# Side-chain replacements in an antibody Fv directed at a RelE/ParE family toxin

The site on this bacterial type II toxin-antitoxin system toxin posed a mixed chemical problem. A helix interspersed charged and greasy side chains, with more nonpolar ones on neighboring strands, so a binder had to cover hydrophobic surface without leaving charges unpartnered. All structures and binding outcomes were computed predictions, with no experimental measurement.

Target: MHSWTIEFVNSEAEAEFLALPADIKARLDRIILLIMEYGLERIGEPNIKHLRGKLWELRAHGRTGQARSIHATMTGRRIIILRSFIKKTAKTPERGITLALARLKKLEP

Starting Fv: VH: EVKLVESGGGLVQPGGSLTLSCATSGFTVKRSFMYWVRQTPEKRLEWVAYISFSFSTTYYSDAVKGRFTISRDNAKNTLFLQMSRLKSEDTAVYYCARFTLVSAFYWGQGTSVTVSS VL: DVVMTQTPLSLPVSLGDQASISCRSSQSLDDDLDPPMLHWYLQKPGQSPKLLIYKVDERSSGVPDRFSGSGSGTDFTLKISRVEAEDLGVYFCSQDYNLTDITFGGGTKLEIK

Folding the sequences together gives this model.
């Protein structure tokens, strides 16, 4: 039974996602569809990577570059998208992780 | 039981506008990947527009980009396709469809759109 | 766009015959994430398409076991072991490797000789 939901933590996270190139957004949508079908635990690298604590990273590659979407899972099978960005280096920048953690903290009062 | 019922089709002159509706039940449109797919008189199947699970993300085929708008009303569990600047090439049966990995497309019954002088 | 080519365009059969329909893609449908996203639909006269086989070889609920699918890469096949009257209609393959690049084959009409 896999009744997952996906939502943005705030309007800034939504705007970041919408600004991604269309081919990359479509690839992220496919990864989300796979999570809904098989569950988050069944989907591994190279498409999803654990970062730290509750933070996970969705990874997508398109013709226009590589993108990452940092998310957290919450009780009740909820995925909360915290940040989305075009990747310019091999590693996720620490500033991106820090921002994602700050957004997560505001959601968890 | 999953149901999708399209409506709003008809005869329209080139350059005209039309809005299609898709009433759904048995699932939540808000939490679904939804498409409009059309079948031309030559029986070719073509995707038209797609609204992703993540609410505000919409996508269009090159043939309709800039002329058509997909949207949904989550409270009414209804999907829409606003069509403008219609061309004869847009003549088709338009299907509302739910997409999942298990069922691929689950299709409605279709509504016919004819663009003719 | 991924072009899907079906052969034959028309397949006349006698009831009880085996039928075989080919679908070829212009590029590989192999995927790191999942089996190839290659599906088969049947459209009976006056009806909308209905799913028969998804992800190459998985039968949809209620589909008889005389229907089977196979293939990988660029070459895929739908087989019907013993054609019945209810199997007549137009068969379409489709791929959805990318959710904004879903394409369909041109169709194969299964009809009585």

Binder residues are labelled HC (heavy chain) or LC (light chain), and unlabelled residues belong to the target. Numbering is sequential along each chain. Each design was built on and compared with the baseline, the best design up to that point.

## Design 1

The predicted binding call for LC P35I, M37F and Y97L was a gain. In CDR-L1, LC Ile35 reached Leu34 and Tyr38, where proline had made no steady contact, and LC Phe37 lay against Arg30 as methionine had. LC position 97 remained peripheral. Added nonpolar contact may have helped, although HC contacts also changed. All three replacements entered the baseline.

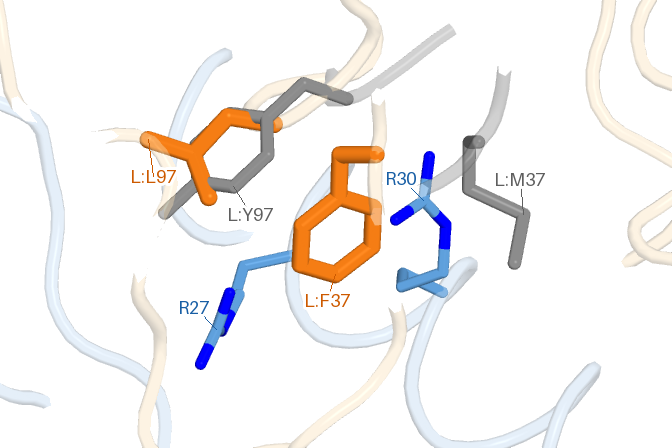
LC Y97L and M37F are shown with Arg27 and Arg30, with old side chains gray, new ones orange and target residues blue. The close-ups each come from a single predicted structure, whose polar contacts are dashed; the text counts only contacts that most of the models share.

## Design 2

The variant with HC R31F, LC D31E and LC T100V was expected to bind far less tightly. It could not be placed reliably on the target. HC Arg31 had hydrogen-bonded to the Trp4 backbone, LC Asp31 had paired with Arg27, and LC Thr100 had been marginal. Disturbing either polar contact may have been costly.

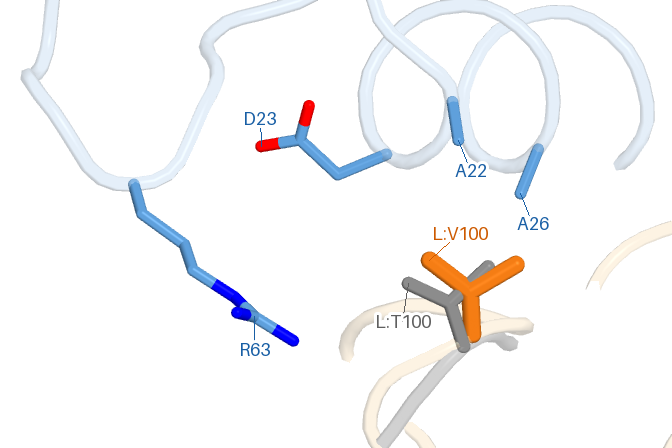
LC T100V is shown with Asp23, Ala26 and Arg63.

## Design 3

Relative to the baseline, HC F55Y with LC E58N was predicted to disfavor complex formation. In CDR-H2, HC Phe55 had occupied a hydrophobic patch formed by Ile6, Phe8, Phe17, Ile32 and Ile81, whereas tyrosine only grazed Glu14. LC position 58 had no stable contact either way. Vacating the patch plausibly contributed.

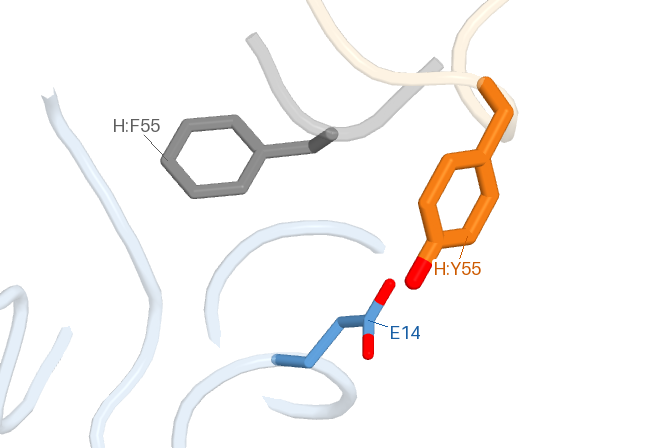
HC F55Y is shown with Glu14, with the old binder overlaid on the new pose.

## Design 4

Carrying HC S54Y and LC D32N, the binder was predicted to bind worse. HC Tyr54 rested on Ile6, as serine had. LC Asn32 contacted Pro46 and hydrogen-bonded to Asn47 and the Glu45 backbone, where aspartate had been marginal. However, neighboring LC Asp31 lost its Arg27 salt bridge, possibly outweighing those additions.

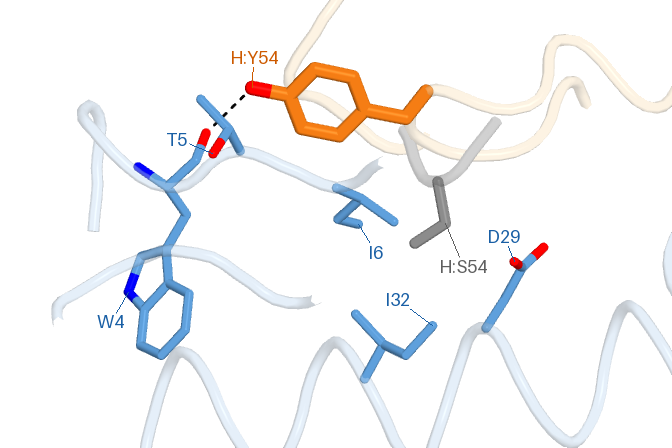
HC S54Y is shown with Ile6, Asp29 and Ile32.

## Design 5

Introducing LC D96W and L99E produced a large predicted decline in binding. No dependable pose emerged. In CDR-L3, LC Asp96 had held Arg30 through a salt bridge and a backbone hydrogen bond, while LC Leu99 had leaned on Asp29 and Arg30. Removing a countercharge and placing an acid near Asp29 were both plausible liabilities.

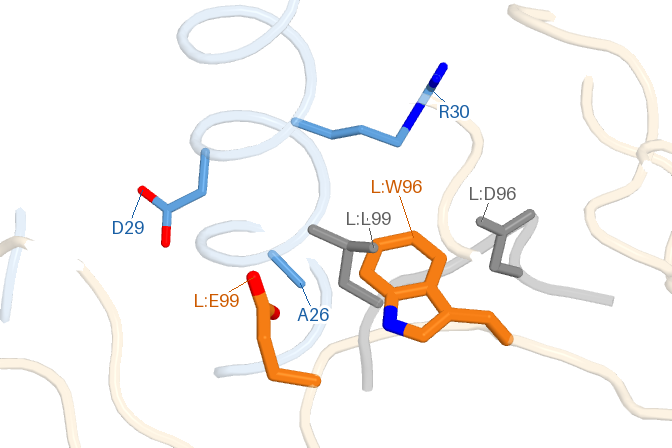
LC L99E and D96W are shown with Ala26, Asp29 and Arg30.

## Design 6

Following HC S52P and S54Y, the binder was expected to bind far less tightly. Its position on the target became uncertain. HC Ser52 had hydrogen-bonded to Asp29, which proline cannot do, and HC Ser54 had touched Ile6. In this baseline, a larger ring may have competed with HC Phe55 for space.

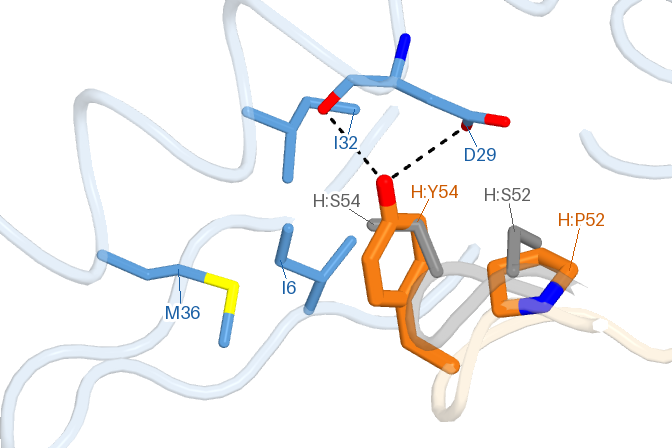
HC S54Y and S52P are shown with Ile6, Asp29 and Ile32.

## Design 7

The predicted binding call for HC F55Y and F99I was a gain. The pose shifted: HC Tyr55 left the hydrophobic patch and made no lasting contact, while HC Phe53 moved onto Phe8 and Phe17. In CDR-H3, HC Ile99 only brushed Leu33, which phenylalanine had covered. Unlike in design 3, another ring took up those aromatic residues, but the contacts did not fully explain the gain. Both replacements were kept.

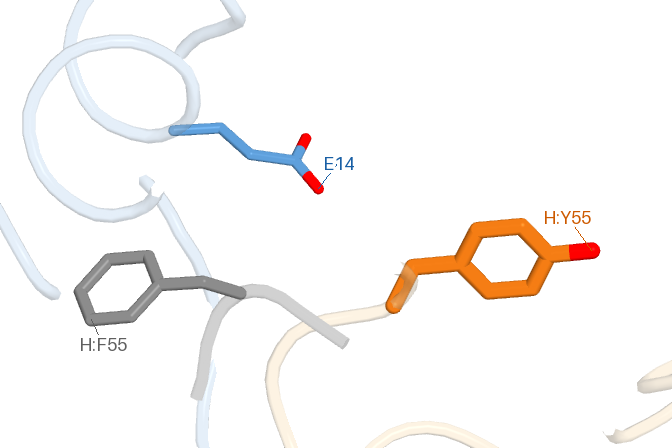
HC F55Y is shown with Glu14, with the old binder superimposed on the new pose.

## Design 8

The HC S52P and S54Y variant of this new baseline was expected to bind more tightly. HC Ser54 had touched only Phe17, but tyrosine spanned Ile6, Phe8, Phe17, Ile32 and Ile81. It also hydrogen-bonded to Asp29, replacing the bond lost with HC Ser52. HC Tyr55 settled against Phe8, Phe17 and Leu18 as HC Phe53 withdrew from the two phenylalanines.

The contrast with design 6 suggested that this pair depended on the rearrangement in design 7, perhaps because HC position 55 had made room. Both replacements were carried forward.

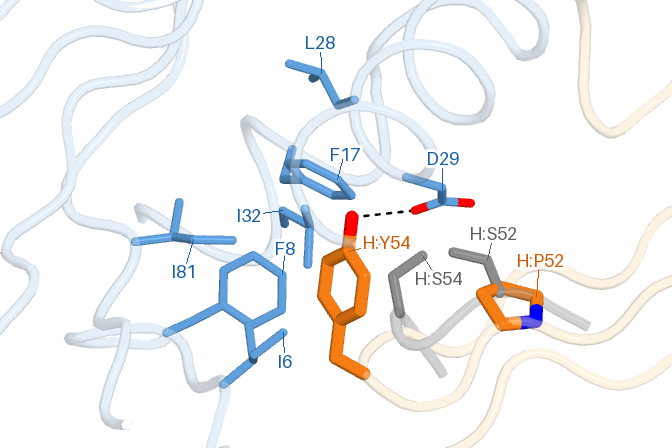
HC S54Y and S52P are shown with Ile6, Phe8, Phe17, Asp29, Ile32 and Ile81.

## Design 9

Relative to the baseline, HC F33H with HC T100S was predicted to strongly disfavor complex formation. In CDR-H1, HC His33 retained phenylalanine's contacts with Asp29 and Leu33, and HC Ser100 lost only a glancing contact with Leu33. These small changes did not explain the loss, although a more polar ring may suit leucine poorly.

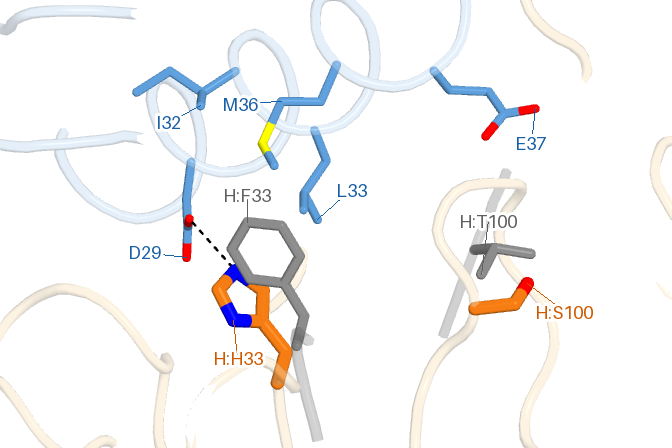
HC F33H and T100S are shown with Asp29, Leu33 and Glu37.

## Design 10

Carrying HC L101R and LC N98E, the binder was predicted to bind like the baseline. HC Arg101 kept leucine's contact with Glu37 and added a salt bridge. LC Glu98 paired with Arg27, where asparagine had skimmed Asp23 and Ala26. The cost of dehydrating the charges may have offset their attraction. Neither was retained.

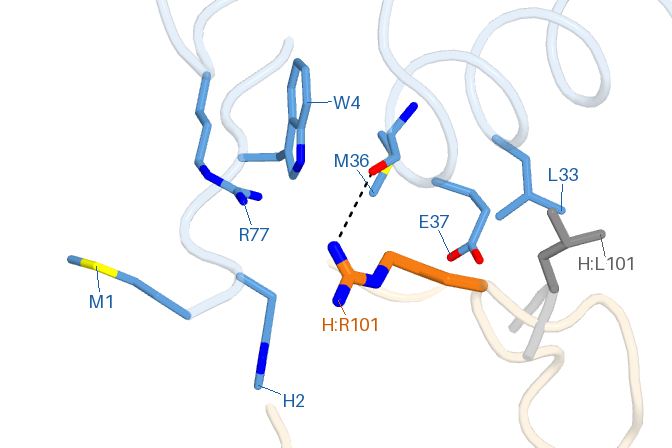
HC L101R is shown with Leu33, Met36 and Glu37, with the old binder overlaid on the new pose.

## Design 11

Introducing HC Y55F and V102S gave a steep predicted decline in binding. HC Phe55 stayed on Phe8 and Phe17 but lost tyrosine's Asp29 hydrogen bond and its contacts with Leu18 and Lys25. HC Ser102 gained a backbone hydrogen bond with Glu37, which valine had only grazed. The hydroxyl at HC position 55 probably mattered in this pose, although its effect was not isolated.

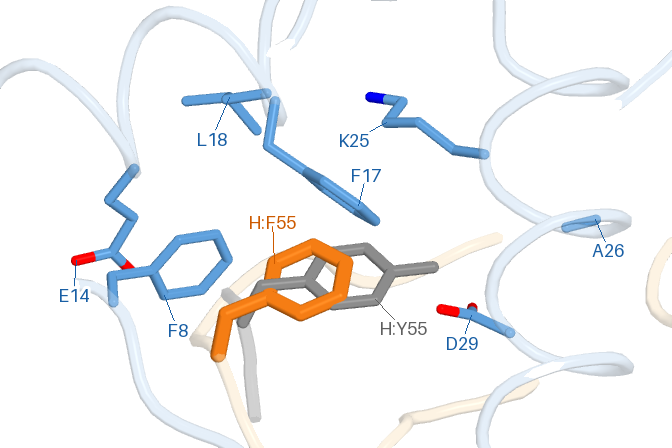
HC Y55F is shown with Phe8, Phe17, Leu18, Lys25 and Asp29.

## Design 12

Following HC R31T, HC Y54D and LC N98L, the binder was expected to bind much more weakly. HC Asp54 kept none of tyrosine's contacts, consistent with a short acid suiting neither the hydrophobic patch nor Asp29. HC Thr31 touched Ile6 in place of arginine's hold on Ser3 and Trp4. LC position 98 stayed marginal.

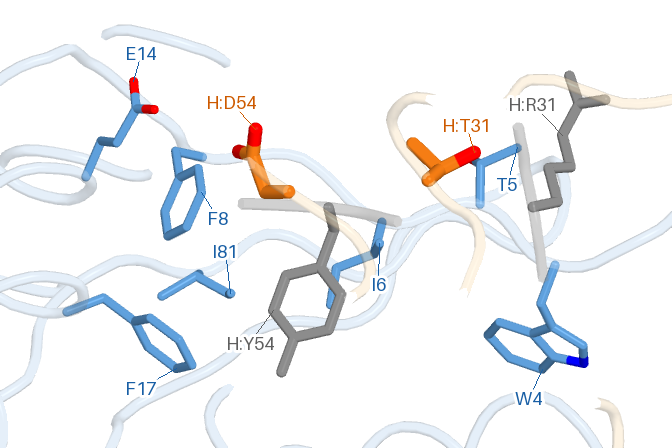
HC Y54D and R31T are shown with Trp4, Ile6, Phe8 and Phe17.

## Design 13

The predicted binding call for HC Y54M and S56M was a large loss. Of tyrosine's partners, HC Met54 retained only Ile32, and HC Met56 lost serine's faint contact with Leu18. Hydrophobicity alone appeared insufficient at HC position 54, since methionine offered neither a broad ring nor a hydroxyl for Asp29.

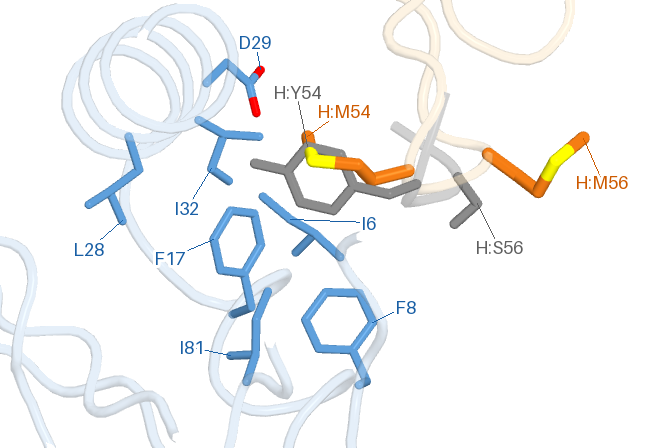
HC Y54M and S56M are shown with Phe8, Phe17, Asp29 and Ile32.

## Design 14

The LC D32Y and D101E variant was expected to bind about as well as the baseline. LC Tyr32 hydrogen-bonded to Arg27 and lay against Arg30, Leu34 and Asn47, where aspartate had been peripheral. LC Glu101 lost aspartate's salt bridge with Arg63. The effects may have cancelled, and the baseline stood.

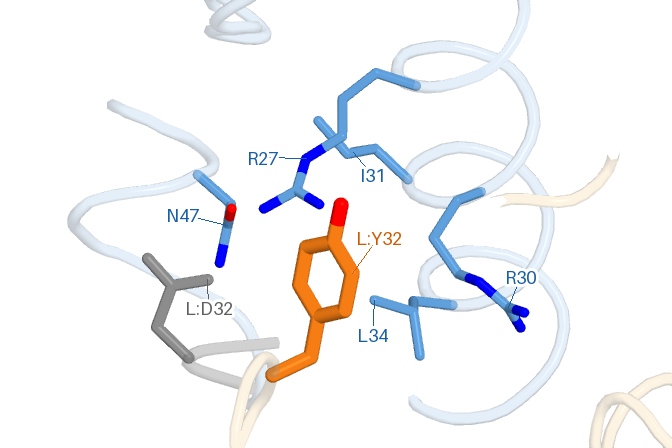
LC D32Y is shown with Arg27, Arg30, Leu34 and Asn47, with the old binder superimposed on the new pose.

## Design 15

Relative to the baseline, HC L101R with LC D57S and N98E was predicted to leave complex formation essentially unaffected. HC Arg101 again formed a salt bridge with Glu37, while LC Glu98 paired with Arg63 this time. LC position 57 stayed clear of the target. As in design 10, extra ion pairs brought no evident benefit, and nothing was kept.

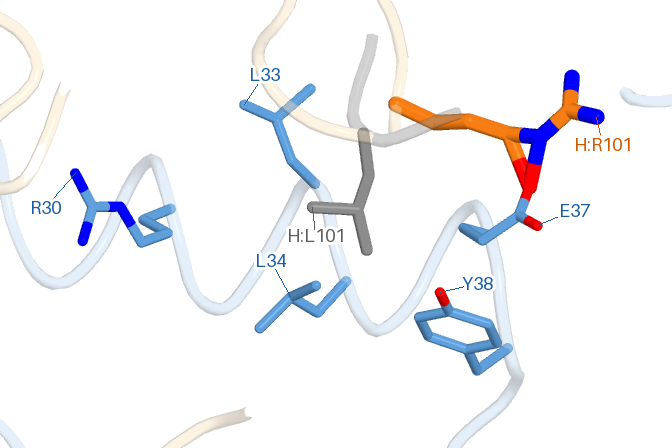
HC L101R is shown with Leu34, Glu37 and Tyr38.

## Design 16

Carrying HC R31S and F53Y, the binder was predicted to bind worse. HC Ser31, presumably too short, lost arginine's contacts with Ser3 and the Trp4 backbone. HC Tyr53 kept phenylalanine's contact with Ile6 but not with Met36. Either loss could have been responsible.

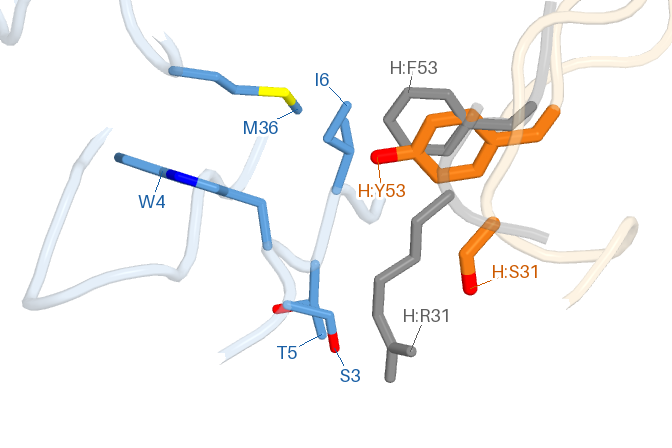
HC F53Y and R31S are shown with Ser3, Trp4, Ile6 and Met36.

## What the target asks of a binder

Design 8 was the best overall, combining LC P35I, M37F and Y97L with HC S52P, S54Y, F55Y and F99I. It was predicted to bind far better than the starting Fv, with moderate confidence in the modelled interface.

Final Fv: VH: EVKLVESGGGLVQPGGSLTLSCATSGFTVKRSFMYWVRQTPEKRLEWVAYIPFYYSTTYYSDAVKGRFTISRDNAKNTLFLQMSRLKSEDTAVYYCARITLVSAFYWGQGTSVTVSS VL: DVVMTQTPLSLPVSLGDQASISCRSSQSLDDDLDIPFLHWYLQKPGQSPKLLIYKVDERSSGVPDRFSGSGSGTDFTLKISRVEAEDLGVYFCSQDLNLTDITFGGGTKLEIK

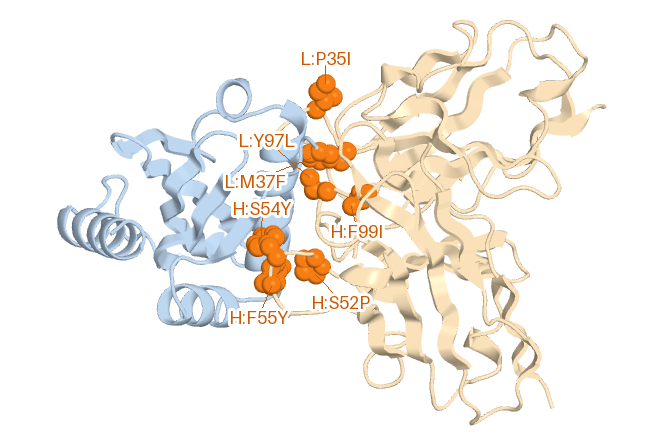
The final complex is shown with the target pale blue, the binder pale orange and side chains differing from the start as orange spheres.

The predictions favored aromatic coverage of the patch around Phe8 and Phe17, combined with hydrogen bonding to Asp29. HC Tyr54 and Tyr55 supplied both, with HC Tyr50 also bonding to Asp29, but this arrangement emerged only alongside HC Pro52 and Ile99. Nonpolar side chains flanked it: HC Phe33 on Leu33, HC Phe53 on Ile6 and Met36, LC Leu33 on Leu34, and LC Phe37 and Leu99 along Arg30.

The favored polar partners were LC Asp31 for Arg27, LC Asp96 for Arg30 and HC Arg31 for the Trp4 backbone. Additional peripheral salt bridges offered no predicted advantage. Although replacements were never tested singly, the predictions argued against disturbing those polar partners, placing an acid or methionine at HC position 54, removing the HC Tyr55 hydroxyl from the final pose, or making HC position 33 more polar.